Scientist: A phenylalanine in a loop near the target's C-terminus stands out, with binder side chains gathered around it. The target is a DUF695 domain-containing protein, and the binder is an 83-residue minibinder.

The target sequence is: MGFLDALFGRSKPVKPDLDQLFGIPSAALTLQAATGFLPTGLGSVCFAAVEGGAFAEVQTQVRALLDADTERGGIPVEASRDDYGYSWLLARHAPEELPDLVNDLHAVNSELEANGFGPQLLCSIVAFRDPEGRSLGLVYLYKRGTFYPMCKLPGQEKRNNPLEIEISNLLRNDLRIESDLSRWFPVWGAPGLDG

The starting binder is: DRLRAYPFELADLSSEDFKEAYEDAIEELERLAEAGDWEEFDAYAEEAMAVIRFLEENGLMNEILEPAFARFRRAVAELERRR

Co-folded model of the target and the binder:
């Protein structure tokens, strides 16, 4: 057995607290009051690649669930796979419909978990933009139950760590913030993050 | 292959998990060196070093990881002198 197998074998199953996502509307108010970041209306869920028909079945079930809620202005989720092999479901709402976006992300995560894909869930991201054109993703780490901010200019693989730390301090009464900075992994190319 | 993928599975592990994995890796490399299994030694060590390089290049280091990785590097260097 190689080192990578030994390393990843240390990952423990956890029961994530998906209701932490409902702290995001409060965090958005804090961001608006203290910074120029506003929601873009975009949010996404990342999970490990699932081969074959099982992935297609989950996407169909998630789409059917969210189609039942389209009367509230929701748009069907968009599925994609990135160059790293991760799978994404992207939800869209008008920027002022942030609570509806959060409800959609919660529903997507809950449906994936209910269908046995909880071990594959990695993160959820809600996107913000400021007047200078900077992107902010509030990243929820599914298995840790914590959030961290990721700030960057669109199209660039360079993050603004000082601003990320400032935002994490601003939001610590709104969200459970990830205290271990070595876990603030970059989410380059995440659907919805840059627009 | 998995390291070349987006690294989110690494984010699921605590710094203590990394520290313990690298402590165990030193023991495994000692076993391989004692057995003279240098091809397997090299493959195992390279996988471990690739993770260190990824974390260092992305600024994903802390007060737990830095000494653990330094200790691992020293151990590998010591063992390679026995080759």
């Amino acid at each position: 057995m190689g080192f990578l197998d030994a390393l990843f074998g240390r990952s423990k199953p956890v029961k994530p607290d998906l209701d932490q996502l409902f702290g995001i509307p409060s965090a958005a108010l804090t961001l608006q009051a203290a910074t120029g970041f506003l929601p873009t209306g975009l949010g996404s869920v990342c999970f490990a690649a699932v081969e074959g028909g099982a992935f297609a079945e989950v996407q169909t079930q998630v789409r059917a669930l969210l189609d039942a809620d389209t009367e509230r202005g929701g748009i069907p989720v968009e599925a994609s796979r990135d160059d790293y092999g991760y799978s994404w479901l992207l939800a869209r709402h008008a920027p002022e419909e942030l609570p509806d976006l959060v409800n959609d992300l919660h529903a997507v995560n809950s449906e994936l978990e209910a269908n046995g894909f909880g071990p594959q869930l990695l993160c959820s991201i809600v996107a913000f933009r400021d007047p200078e054109g900077r992107s902010l993703g509030l990243v929820y780490l599914y298995k840790r139950g914590t959030f961290y901010p990721m700030c960057k200019l669109p199209g660039q693989e360079k993050r603004n760590n000082p601003l990320e730390i400032e935002i994490s301090n601003l939001l610590r009464n709104d969200l459970r913030i990830e205290s271990d900075l070595s876990r603030w992994f970059p989410v380059w190319g995440a659907p919805g993050l840059d627009g | 292959d998995r390291l070349r993928a987006y690294p989110f599975e690494l984010a699921d592990l605590s710094s203590e998990d990394f520290k313990e994995a690298y402590e165990d890796a030193i023991e495994e490399l000692e076993r391989l060196a004692e057995a003279g299994d240098w091809e397997e030694f090299d493959a195992y060590a390279e996988e471990a070093m690739a993770v260190i390089r990824f974390l260092e290049e992305n600024g994903l280091m802390n007060e737990i990881l830095e000494p653990a990785f330094a200790r691992f590097r020293r151990a590998v260097a010591e063992l390679e002198r026995r080759r």

Colleague: That is target Phe185, surrounded by the binder's N-terminal loop, Phe54 and Leu60. The binder's helices also cradle Phe3 and Leu7 of the target's N-terminal helix. All structures and binding outcomes here are computed, and none has been checked by experiment.

Scientist: Each step is compared with the reference, the best design so far. What does Asn62Met do, in the loop after the binder's second helix?

Colleague: It is predicted to be deleterious. Asn62 hydrogen-bonds to target Asp180 and Ser182, while methionine merely rests against them and Leu181. Small gains appear elsewhere, but nonpolar contact seems a poor substitute at this polar spot.

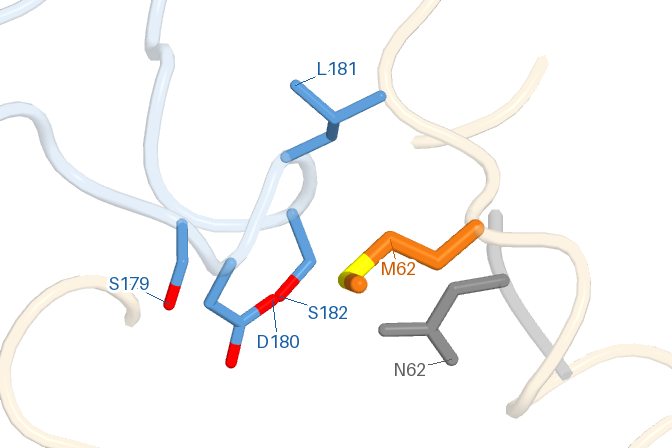
Binder Asn62Met, with the old side chain in gray, the new one in orange, and target Ser179, Asp180, Leu181 and Ser182 in blue. These views use one predicted model apiece and draw its polar contacts as dashes; a bond that most other predictions lack is treated as absent in the text.

Scientist: And Ser15Pro, in the first helix?

Colleague: That is predicted to destabilize the complex. Binder Ser15 also hydrogen-bonds to target Asp180 and Ser182. Proline has no donor to offer and makes no lasting contact, which probably accounts for the loss.

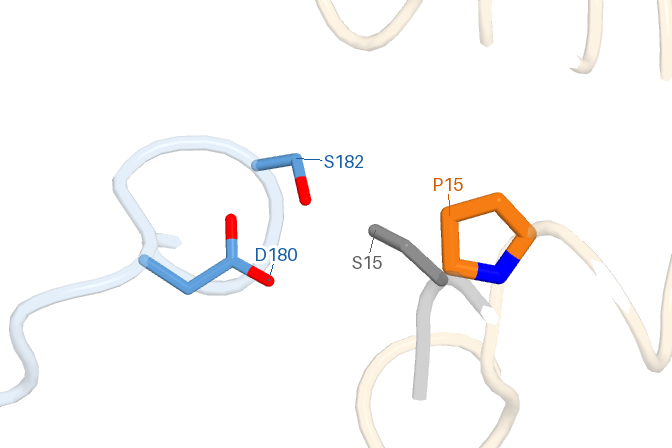
Binder Ser15Pro beside target Asp180 and Ser182.

Scientist: What about Asn58Leu, in the second helix?

Colleague: It is predicted to be damaging. Asparagine only grazes target Pro186 and Trp188, and leucine settles against Pro186. The contacts don't explain this result.

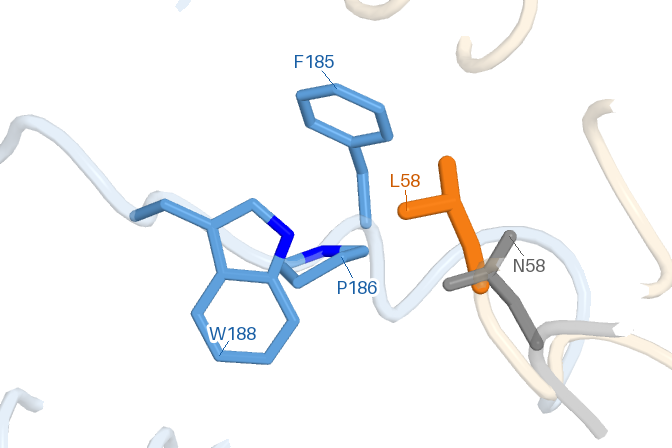
Binder Asn58Leu with target Phe185, Pro186 and Trp188.

Scientist: How does Ala48Tyr fare in the same helix?

Colleague: This replacement is predicted to be severely damaging. Ala48 lies against target Phe3, and with tyrosine the binder can no longer be placed reliably. A methyl group probably leaves room for the target's ring that tyrosine would take up.

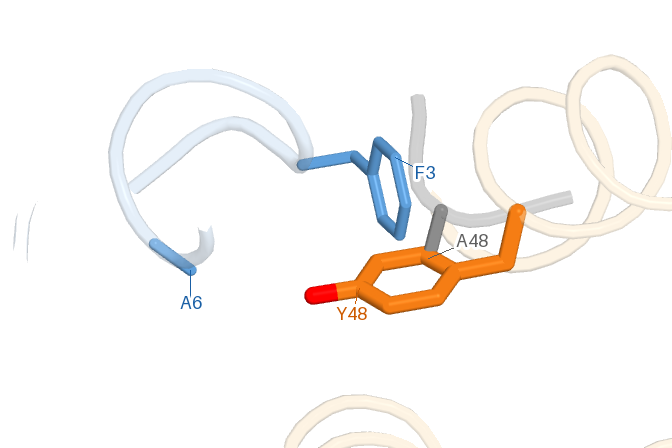
Binder Ala48Tyr with target Phe3 and Ala6.

Scientist: Back in the first helix, what comes of Ala21Lys?

Colleague: It is predicted to be deleterious. Alanine touches target Arg10, whereas lysine reaches target Leu7 and hydrogen-bonds to the backbone of Ala6. Meanwhile binder Leu13 loses contact with target Arg10 and Ser11. A long, positive side chain may push the like-charged arginine aside.

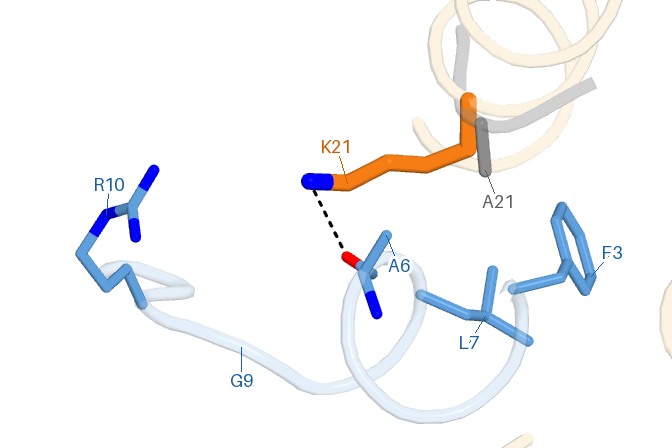
Binder Ala21Lys among target Phe3, Ala6, Leu7 and Arg10.

Scientist: And Asp17Tyr, a turn earlier?

Colleague: The replacement is predicted to destabilize the complex. Aspartate hardly reaches target Arg10, while tyrosine contacts target Leu7 and Ser11 and hydrogen-bonds to the Leu7 backbone. However, binder Glu20 loses its salt bridge to Arg10, and binder Leu13 again parts from Arg10 and Ser11. Those losses appear to outweigh the gains.

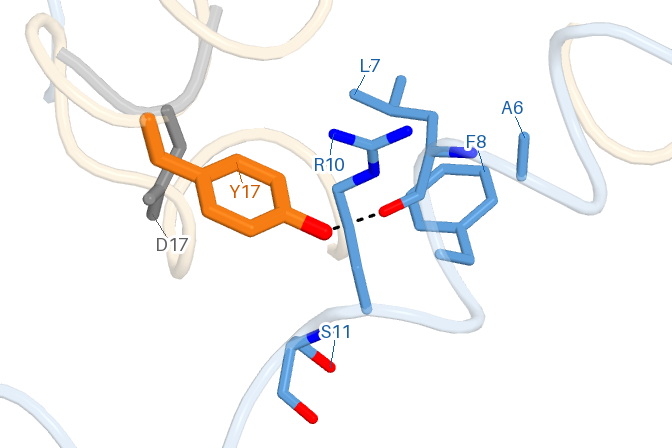
Binder Asp17Tyr near target Leu7, Arg10 and Ser11.

Scientist: What does Pro7Glu do in the binder's N-terminal loop?

Colleague: It is predicted to be damaging. Both residues touch target Phe185, but a carboxylate is probably a poorer partner for that ring. Binder Leu10 also loses its backbone hydrogen bond to target Arg183.

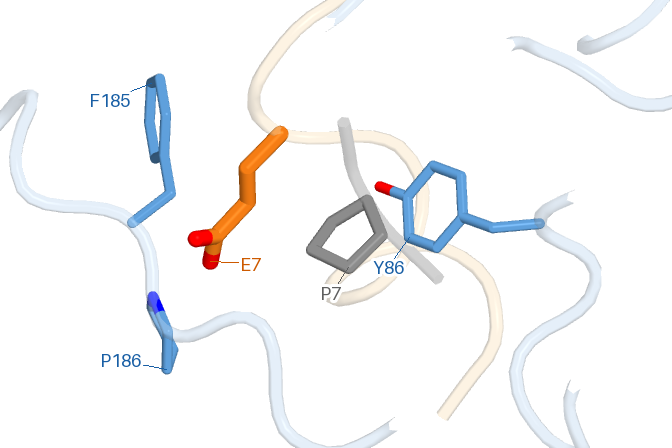
Binder Pro7Glu with target Tyr86, Phe185 and Pro186.

Scientist: Returning to position 62, what about Asn62Tyr?

Colleague: Tyrosine is predicted to be deleterious. It gives up the hydrogen bonds to target Asp180 and Ser182 and finds no stable contact of its own. Together with methionine, it suggests that this site prefers a compact polar group. The starting design remains the reference.

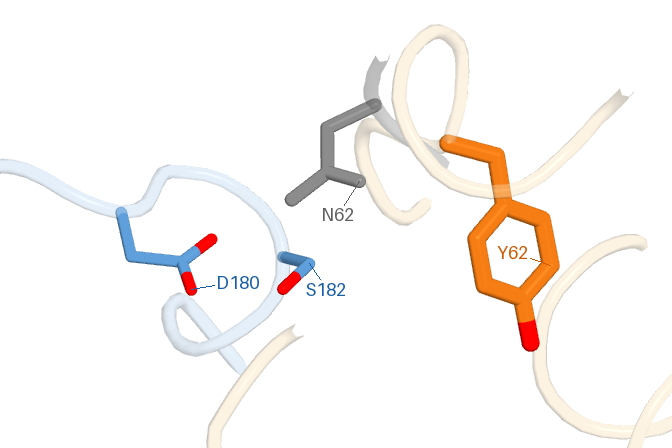
Binder Asn62Tyr with target Asp180 and Ser182.

Scientist: And at position 7, Pro7Phe?

Colleague: That is predicted to be beneficial, and it joins the reference. Phenylalanine keeps the contact with target Phe185, adds Pro186 and makes a backbone hydrogen bond to Tyr86. Binder Arg4 also gains a hydrogen bond and packing with target Tyr84, plus a salt bridge to Glu157. Unlike glutamate, an aromatic ring plausibly suits this nonpolar surface and helps seat the loop.

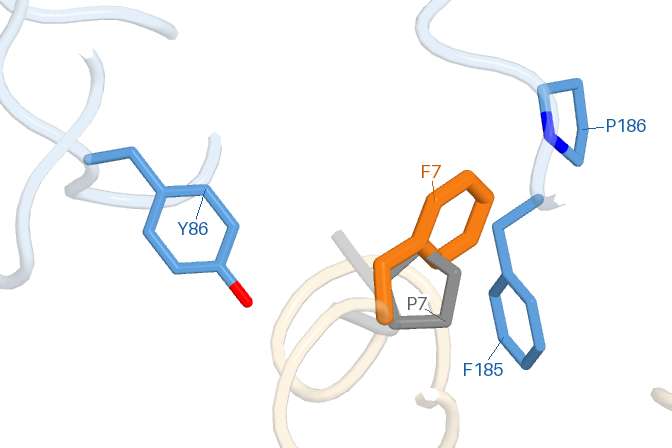
Binder Pro7Phe with target Tyr86, Phe185 and Pro186.

Scientist: With Phe7 in place, how does Ala11Leu fare in that loop?

Colleague: It is predicted to destabilize the complex, so alanine stays. Ala11 touches target Phe185, and leucine extends to Leu141 and Arg183 as well. But binder Phe8 loses Leu141, and binder Asn62 loses packing against target Ser182. Leu11 and its neighbour at position 8 may be competing for space.

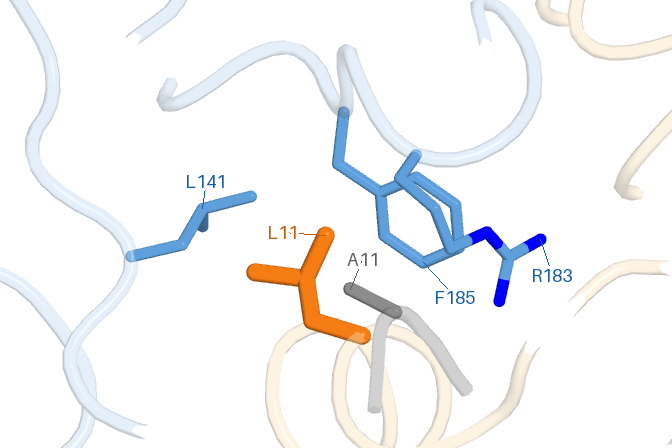
Binder Ala11Leu with target Leu141, Arg183 and Phe185.

Scientist: What about reversing a charge in the loop with Glu9Lys?

Colleague: It is predicted to be neutral, and the reference keeps glutamate. Lysine drops a hydrogen bond to target Tyr86 but still leans on target Phe8. The aliphatic stem that both side chains share may matter more than the charge.

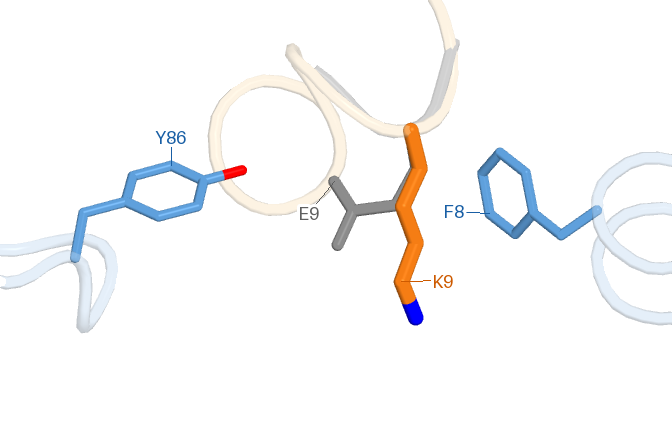
Binder Glu9Lys with target Phe8 and Tyr86.

Scientist: The next step combines Leu13Trp and Leu60Asp, both in loops, with Glu47Val in the second helix. What happens?

Colleague: Together they are predicted to be strongly deleterious, leaving no dependable binding arrangement. In the reference, Leu13 nestles among target Leu7, Phe8, Arg10 and Ser11, with a backbone hydrogen bond to Arg183. Binder Glu47 hydrogen-bonds to the backbone of target Phe3 and Leu4, and binder Leu60 covers target Ser182, Trp184 and Phe185. Tryptophan could crowd its site, valine cannot make glutamate's bonds, and aspartate brings charge to aromatic rings, but the blame cannot be divided.

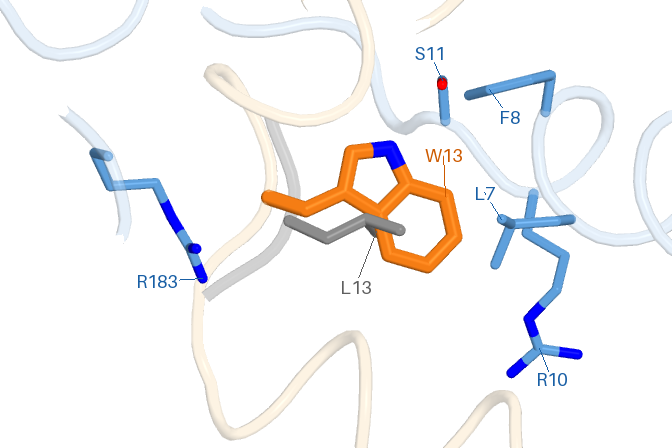
Binder Leu13Trp with target Leu7, Phe8, Arg10, Ser11 and Arg183.

Scientist: What does Ala48Ile do?

Colleague: It is predicted to destabilize the complex greatly. Where alanine fits against target Phe3, isoleucine leaves the binder's placement uncertain. Both an aromatic and a branched aliphatic side chain fare badly here, so size is the likely problem.

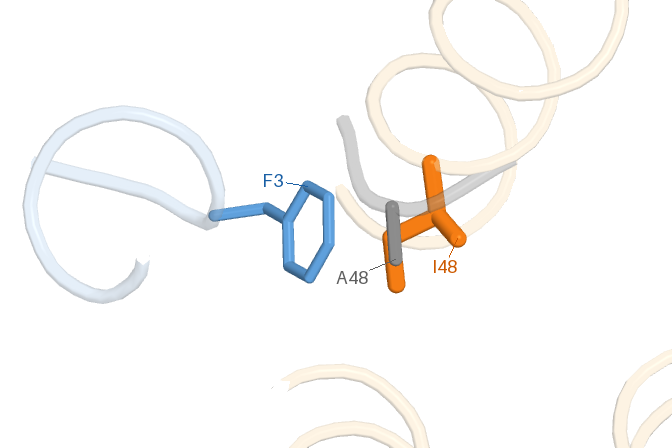
Binder Ala48Ile with target Phe3.

Scientist: How about Leu3Ile, Ala5Thr and Phe8Leu together, in the binder's N-terminal loop?

Colleague: The combination is predicted to be advantageous, and all three enter the reference. Position 3 has no persistent contact either way. Ala5 has a backbone hydrogen bond to target Tyr86, whereas threonine only brushes Tyr84 and Tyr86. Binder Leu8 keeps the phenylalanine's contacts with target Tyr86, Leu122 and Val187, gives up Cys46, Cys123 and Leu141, and adds a backbone hydrogen bond to Tyr86.

Nearby, binder Glu9 and Leu10 reach target Leu122 and Leu7 respectively, though binder Arg4 loses its hydrogen bond to target Tyr84. This step alone cannot say which replacement helps.

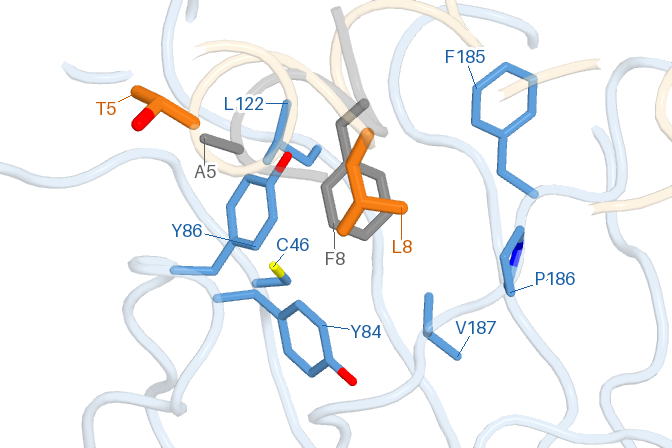
Binder Phe8Leu and Ala5Thr with target Cys46, Tyr84, Tyr86, Leu122 and Val187.

Scientist: What if only position 8 reverts, with Leu8Phe?

Colleague: The reversal is predicted to be damaging, so leucine itself contributes in this background, and it stays. Phenylalanine regains target Cys46, Cys123 and Leu141 but forfeits the backbone bond to Tyr86, and the new contacts of binder Glu9 and Leu10 disappear. The smaller side chain may let the whole loop lie better.

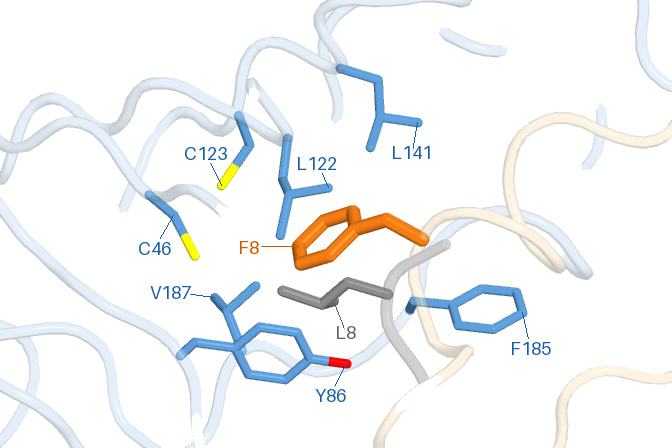
Binder Leu8Phe with target Cys46, Tyr86, Leu122, Cys123 and Leu141.

Scientist: And Ala11Leu on this reference?

Colleague: Here it is predicted to stabilize the complex, and it is kept. Leucine retains alanine's contact with target Phe185 and adds Leu122, Cys123 and Leu141. The loop adjusts: binder Tyr6 moves from target Phe8 to Tyr84 and Tyr86, binder Arg4 trades contact with Tyr84 for a hydrogen bond to Tyr86, and binder Phe7 loses its backbone bond to Tyr86. Leu11 probably fills space vacated by Phe8Leu, which would explain the opposite outcome earlier, although positions 3 and 5 also differ.

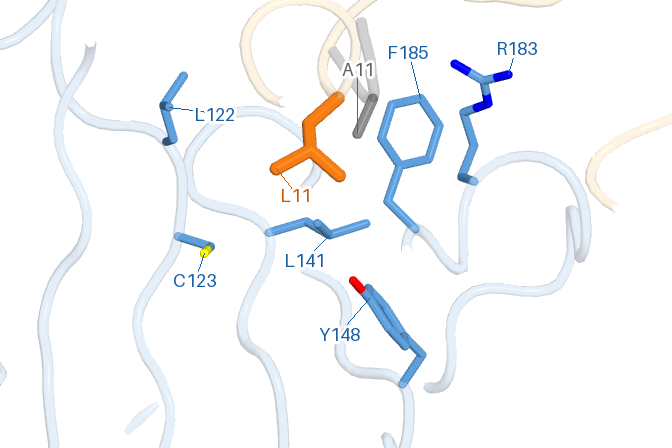
Binder Ala11Leu with target Leu122, Cys123, Leu141 and Phe185.

Scientist: Which design comes out best overall?

Colleague: The one carrying Leu3Ile, Ala5Thr, Pro7Phe, Phe8Leu and Ala11Leu. Its interface is confidently modelled and predicted to be far better than the starting one.

Its sequence is: DRIRTYFLELLDLSSEDFKEAYEDAIEELERLAEAGDWEEFDAYAEEAMAVIRFLEENGLMNEILEPAFARFRRAVAELERRR

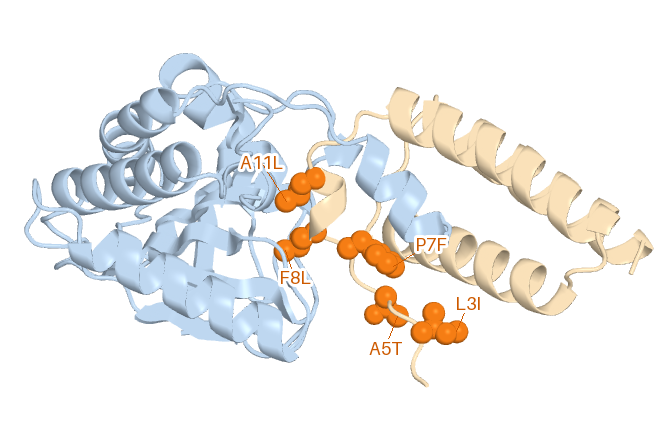
The whole final complex, with the target in pale blue, the binder in pale orange, and side chains that differ from the start as orange spheres.

Scientist: So what does this target want from a binder?

Colleague: The predictions favor a hydrophobic binder loop spread over target Tyr86, Leu122, Leu141 and Phe185, with backbone hydrogen bonds to Tyr86 and Arg183. Binder positions 8 and 11 are best chosen together, with leucine at both. Position 7 favors phenylalanine over proline or glutamate, though its ring ends up against target Leu4, and position 9 accepts either charge.

Elsewhere they favor keeping a small Ala48 against target Phe3, compact polar Ser15 and Asn62 near target Ser182, and Asn58 beside target Pro186. Binder Leu13, Glu47 and Leu60 also carry the modelled interface, although they are only tested together. The things to avoid are bulk at position 48, large hydrophobic groups at 62, and replacements at 17 or 21 that disturb the contacts around target Arg10.